# Engineering a nanobody against a Clostridium DUF6673 protein

The target is a DUF6673 domain-containing protein from Clostridium.

Target sequence: MIKINGVEFEFDPFDADEVEKGEKELEKVARKLENPPKNLKSKSESIRYTVKCVGDFLNAVLGEDAAEKVFKGKANFRIAMKAFIEMKEEMVKQDIELEKYMENKLGKYSPNRLERRKNNFNKNKRR

Starting nanobody, numbered sequentially along the chain: EVQLVESGGGLVQAGGSLRLSCAASGFIFDLSLGYWYRQAPGKEREWVAAILTSGSTLYADSVKGRFTISRDNSKNTVYLQMNSLKPEDTAVYYCNVDAFTGNFTPRNYWGQGTQVTVSS

Nothing here was measured: the structures and the effects on binding are all computed predictions.

## CDR1 and the base of CDR3

Round 1 tries L31S, which is predicted to be detrimental to binding. In the starting design, this CDR1 leucine rests against target M81, whereas the serine variant cannot be placed reliably on the target. Losing a hydrophobic contact may contribute, at least in this background.

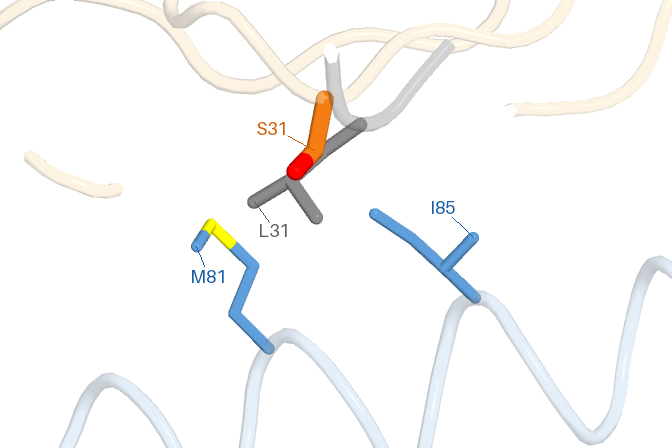
L31S near target M81 and I85, with the old side chain in gray, the new one in orange and target residues in blue. Here and below, any dashes link polar atoms that lie close in one sampled model; the text follows the consensus of the predictions, so the two can differ.

In round 2, swapping in L31N is expected to leave the nanobody about as good a binder as before. Asparagine contacts target I85 instead of M81. Binder F104 gains contacts with target L33, T50 and F84, while binder L33 loses target I85 and binder F100 loses target M81. These shifts may roughly cancel, and the parent sequence, meaning the best design so far, keeps L31.

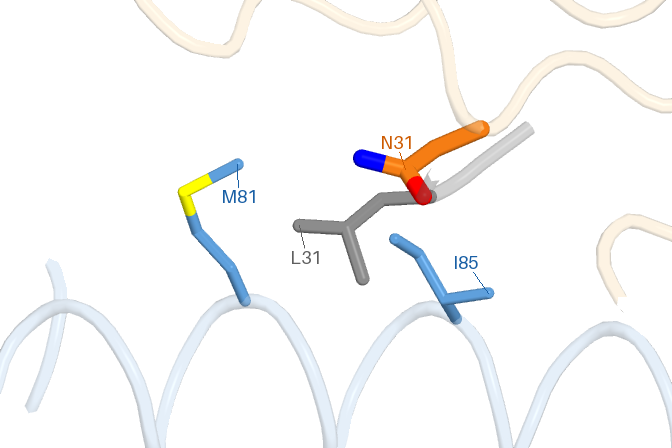
L31N beside target M81 and I85.

The round 3 nanobody, bearing N108H, is modelled to engage the target less tightly than the parent sequence does. This CDR3 asparagine lies against target K118 and F121 and makes a backbone hydrogen bond to target N122. Histidine yields no dependable complex, possibly because its ring fits poorly there, and it is dropped.

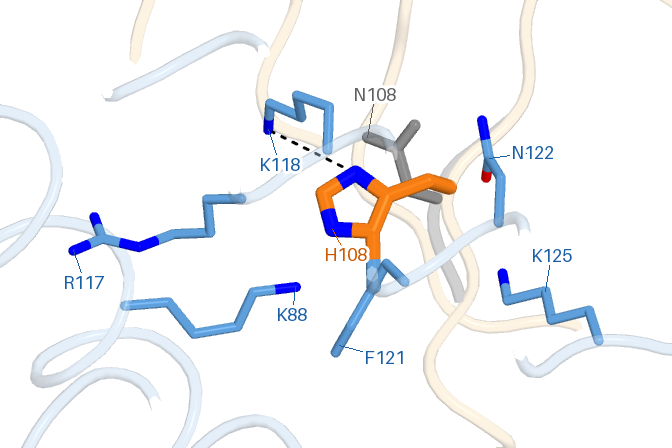
N108H with target residues including K118, F121 and N122.

## CDR2 and the CDR3 loop

Round 4 pairs L52D with F104K, and the predicted effect on binding is strongly detrimental. L52 in CDR2 normally leans on target E89 and K93, and F104 in CDR3 meets target F77. The variant has no clear binding mode. Aspartate could repel target E89, and lysine is a poor partner for a nonpolar patch, but the two effects cannot be separated. Neither replacement is kept.

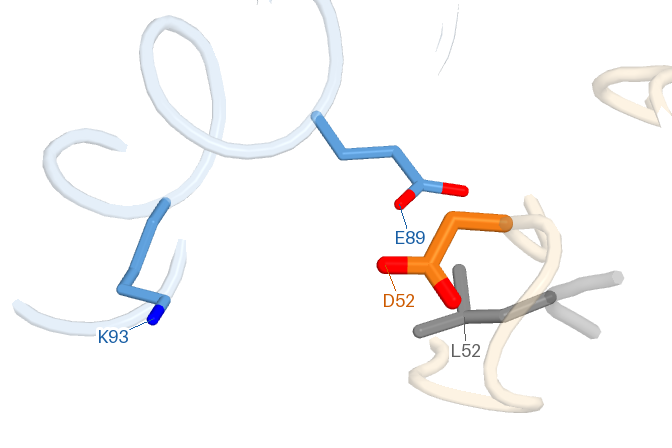
L52D next to target E89 and K93.

Swapping in G102D in round 5 is predicted to make the nanobody a stronger binder. Neither glycine nor aspartate holds a steady target contact at this CDR3 position, and the only contact change is the loss of the backbone hydrogen bond from binder N108 to target N122. The contacts therefore do not explain the gain, although replacing glycine might restrain the loop. D102 joins the parent sequence.

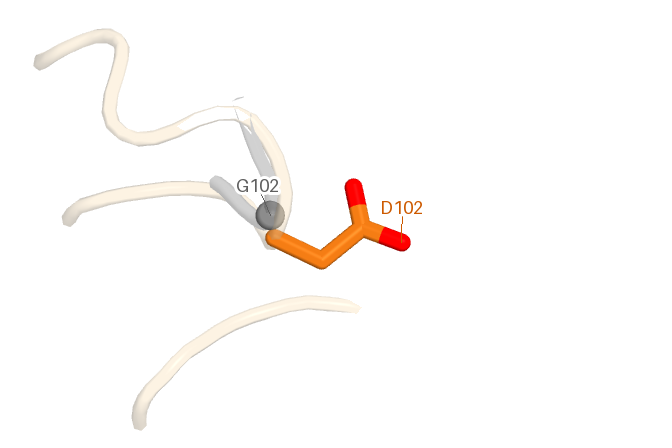
G102D, with no target residue close enough to be drawn.

With R107I in round 6, the nanobody is computed to engage the target about as tightly as the parent sequence does. The CDR3 arginine forms a salt bridge with target E34, while isoleucine finds no lasting partner. New contacts elsewhere may compensate: binder L31 reaches target K82, binder F100 reaches target L33, and binder P106 reaches target E34. The salt bridge looks dispensable, but with no gain, R107 stays.

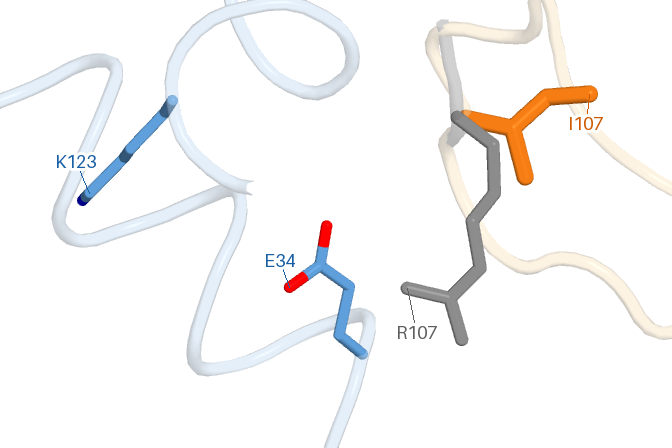
R107I with target E34 and K123.

Round 7 combines T53K and F104L, a pair predicted to be detrimental. T53 in CDR2 hydrogen bonds to target E89 through both backbone and side chain. Lysine keeps only the backbone bond and lies against target I85. Leucine at 104 still meets target F77, while binder L31 loses target M81. The missing hydroxyl bond is a plausible cause, though neither replacement is tested alone. Both are set aside.

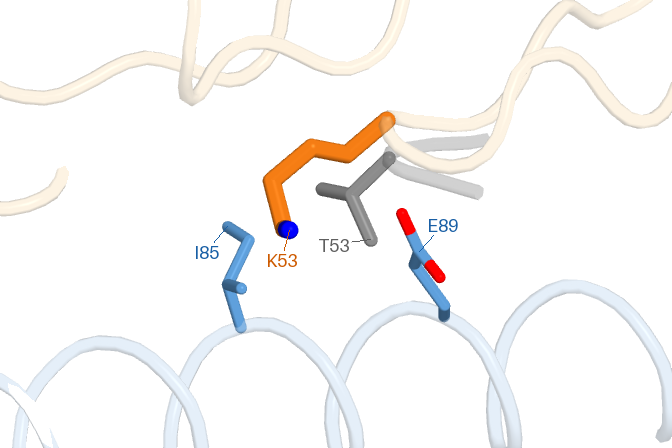
T53K beside target I85 and E89.

In round 8, L58V is expected to leave the nanobody a much weaker binder. This CDR2 leucine spans target K93 and I96, but valine reaches only I96. The nanobody also shifts on the target, and framework D61 loses a salt bridge to target K100. The shorter, beta-branched side chain may be unable to support the same seating against this helix, so L58 remains.

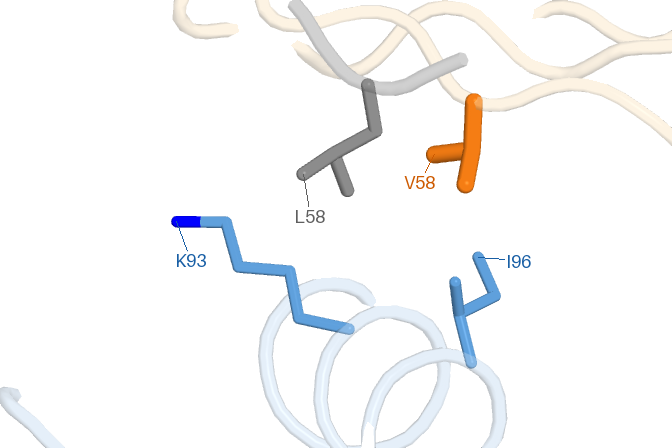
L58V with target K93 and I96.

## Along CDR3

Round 9 returns to N108H, now alongside D102, and the variant is again modelled to bind less tightly than the parent sequence. Asparagine sits against target K118, whereas histidine only grazes target K88. A new contact between binder P106 and target E34 does not make up the difference. The hydrogen bond to target N122 is already absent from this parent sequence, so a poorer fit around target K118 better explains both histidine results. N108 is retained.

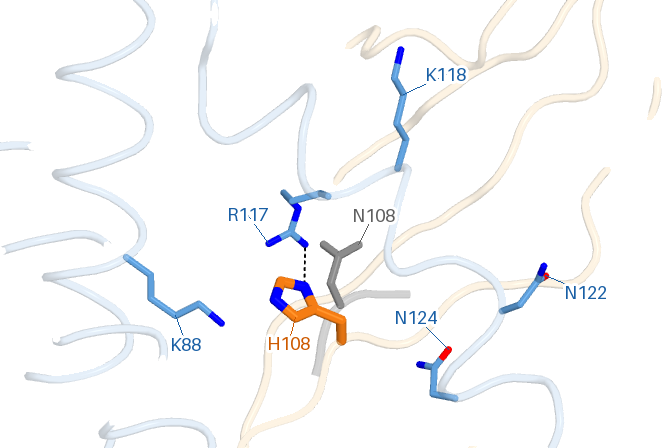
N108H among target K88, R117, K118, N122 and N124.

For predicted binding, F100N in round 10 is highly detrimental. The phenylalanine nestles against target M81, F84 and I85, a hydrophobic patch on one helix. With asparagine, no convincing complex emerges. A small polar amide probably cannot cover that surface as the ring does, and the replacement is discarded.

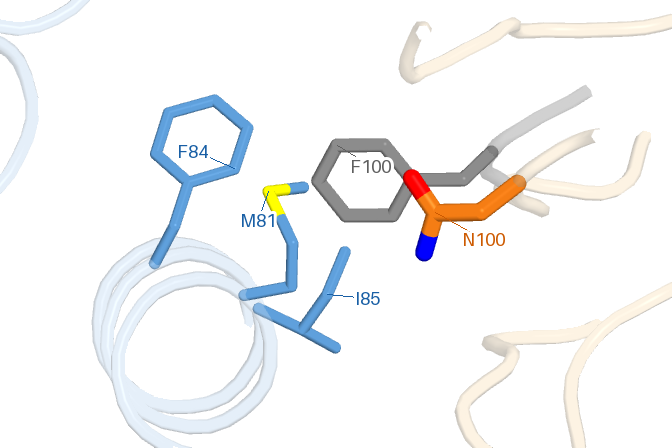
F100N with target M81, F84 and I85.

Swapping in F104V in round 11 is predicted to give a far weaker binder. Phenylalanine contacts target F77, and the valine variant has no trustworthy placement. Leucine preserves that contact in round 7, which suggests that valine lacks the necessary reach or shape and that an aromatic ring is optional. The parent sequence is unchanged.

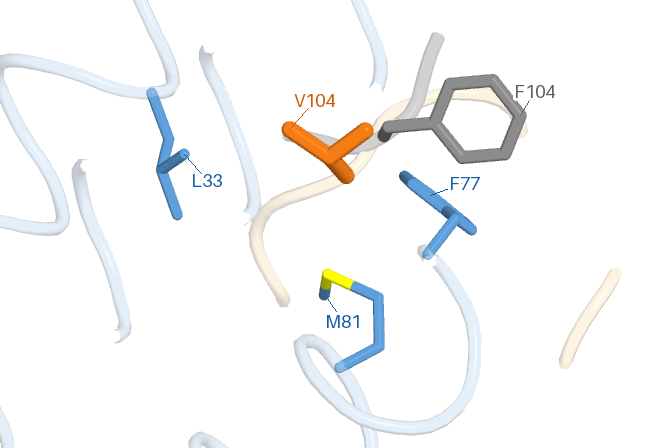
F104V near target L33, F77 and M81.

The round 12 nanobody, bearing D98V, is computed to engage the target far less tightly than the parent sequence does. D98 lies against target K88 and forms salt bridges with both K88 and K118 of the target. With valine, the binding geometry becomes uncertain. The likely cost is leaving two positive side chains without their shared counter-charge, and D98 stays.

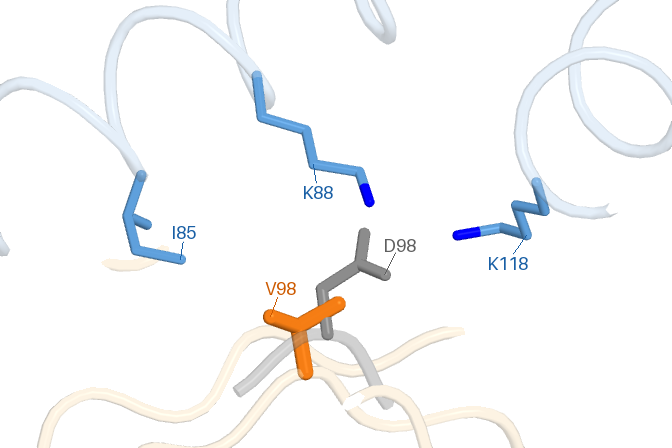
D98V laid onto the pose of the parent sequence, with target I85, K88 and K118.

Round 13 brings in A99G and T105V, which together are predicted to be beneficial. A99 has no stable target contact, and glycine only brushes target I85. Valine sits against target E34 just as threonine does. Elsewhere, binder L31 gains target K82 and binder L33 loses target K88. These small changes do not clearly explain the improvement, and neither replacement can take sole credit. Both are carried forward.

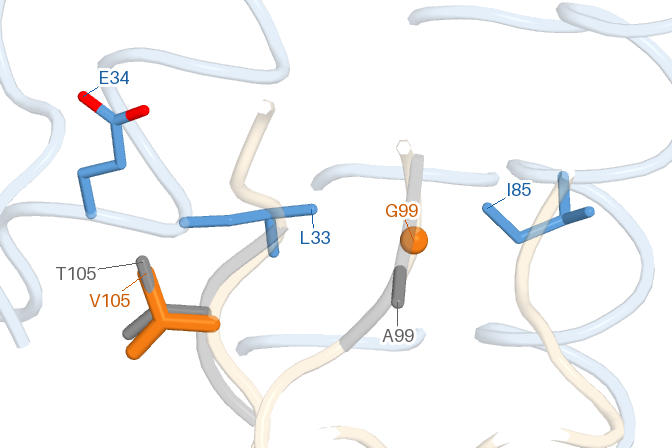
A99G and T105V with target L33, E34 and I85.

In round 14, swapping in F100Y and R107Y is expected to leave the nanobody a much weaker binder. In the parent sequence, F100 covers target M81, F84 and I85, and R107 pairs with target E34. The double variant cannot be positioned with confidence. Since position 107 tolerates isoleucine, an added hydroxyl in the hydrophobic patch is a reasonable suspect, but a bulky ring at 107 could also be responsible. Neither is adopted.

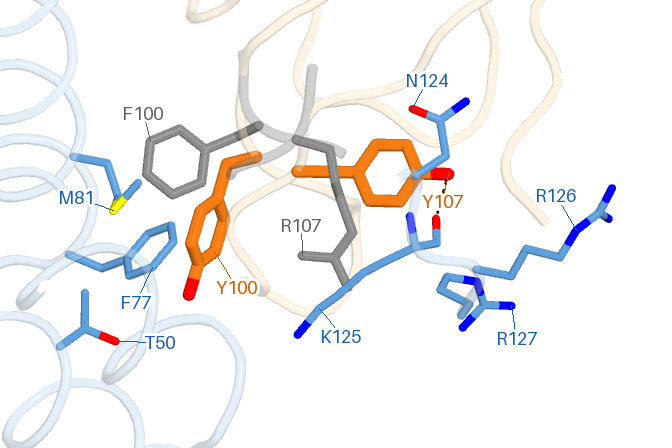
F100Y and R107Y with target T50, F77, M81 and N124 through R127.

With P106Y in round 15, the nanobody is modelled to engage the target more tightly than the parent sequence does. Proline contacts target L33 and F84. Tyrosine keeps both, adds target A30 and E34, hydrogen bonds to target K88, and makes a backbone-to-backbone hydrogen bond with target L33. It probably helps that tyrosine offers a broad ring, a hydroxyl and the backbone NH that proline lacks.

Nearby, binder V105 gains target P36, and binder R107 bonds to the backbone of target E34. Farther away, binder L58 loses target K93, binder Y59 and D61 lose their polar links to target K100, and D61 approaches the like-charged target E103. Despite these apparent costs, Y106 enters the parent sequence.

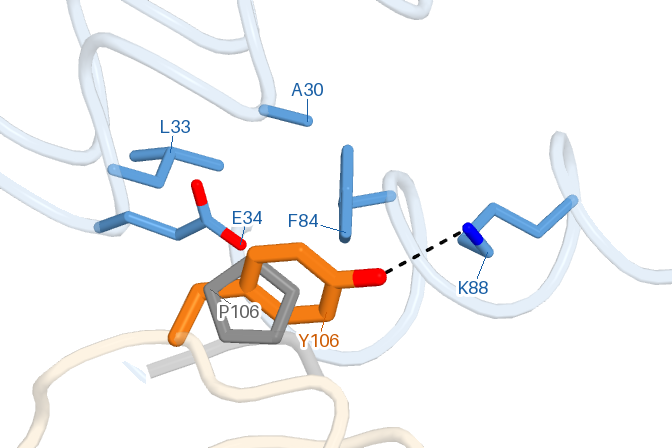
P106Y with target A30, L33, E34, F84 and K88.

## Where CDR1 and CDR3 meet the target

Round 16 combines L31S and F104L, and the pair is predicted to be beneficial for binding. L31 now touches target R78, M81 and K82, of which serine keeps only M81. Leucine at 104 preserves the contact with target F77. Binder I28 gains target F77, binder Y37 gains target K118 and binder F100 gains target T50, while binder D30 loses its salt bridge to target R78.

Both replacements appear in earlier losing variants, so their value seems to depend on the surrounding sequence. Two smaller side chains may let their neighbors settle closer, but neither is isolated in this background. Both are kept.

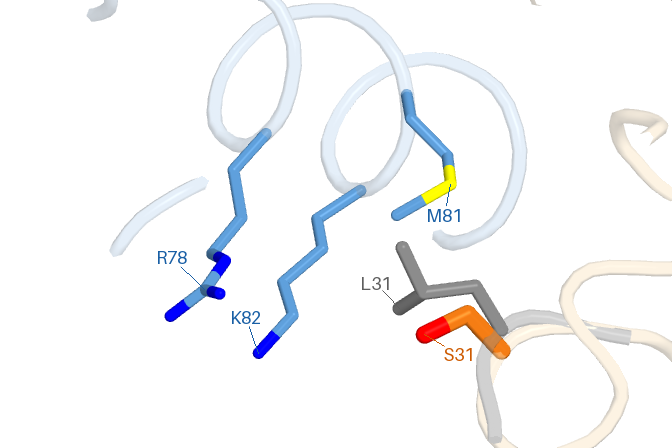
L31S beside target R78, M81 and K82.

## The whole interface

The best design carries L31S, A99G, G102D, F104L, T105V and P106Y. It is predicted to bind far better than the starting nanobody, and its interface is modelled with confidence.

Final sequence: EVQLVESGGGLVQAGGSLRLSCAASGFIFDSSLGYWYRQAPGKEREWVAAILTSGSTLYADSVKGRFTISRDNSKNTVYLQMNSLKPEDTAVYYCNVDGFTDNLVYRNYWGQGTQVTVSS

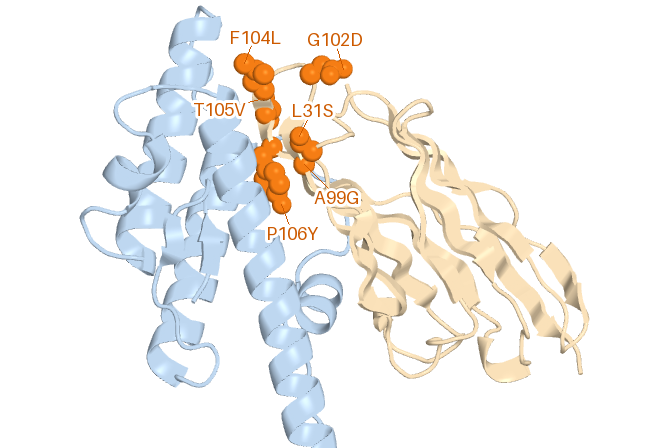
The final complex, with the target in pale blue, the nanobody in pale orange and side chains that differ from the start as orange spheres.

The predictions favor a CDR3 that covers the hydrophobic surface around target L33, F77, M81 and F84. On the binder, that means phenylalanine at 100, a nonpolar residue with the reach of leucine or phenylalanine at 104, and tyrosine at 106 for both packing and hydrogen bonding. They also favor aspartate at 98, which pairs with target K88 and R117 in the final model. In CDR2, the preferred residues are leucines at 52 and 58 along the target helix from E89 to I96, with T53 hydrogen bonding to target E89.

Binder position 31 depends on context, and 107 can do without its salt bridge. The predictions argue against shortening 58 or 104 to valine, putting a small polar residue at 100, making 98 nonpolar, or placing histidine at 108. L52D with F104K, T53K with F104L, and F100Y with R107Y are also disfavored, though that evidence applies only to the pairs.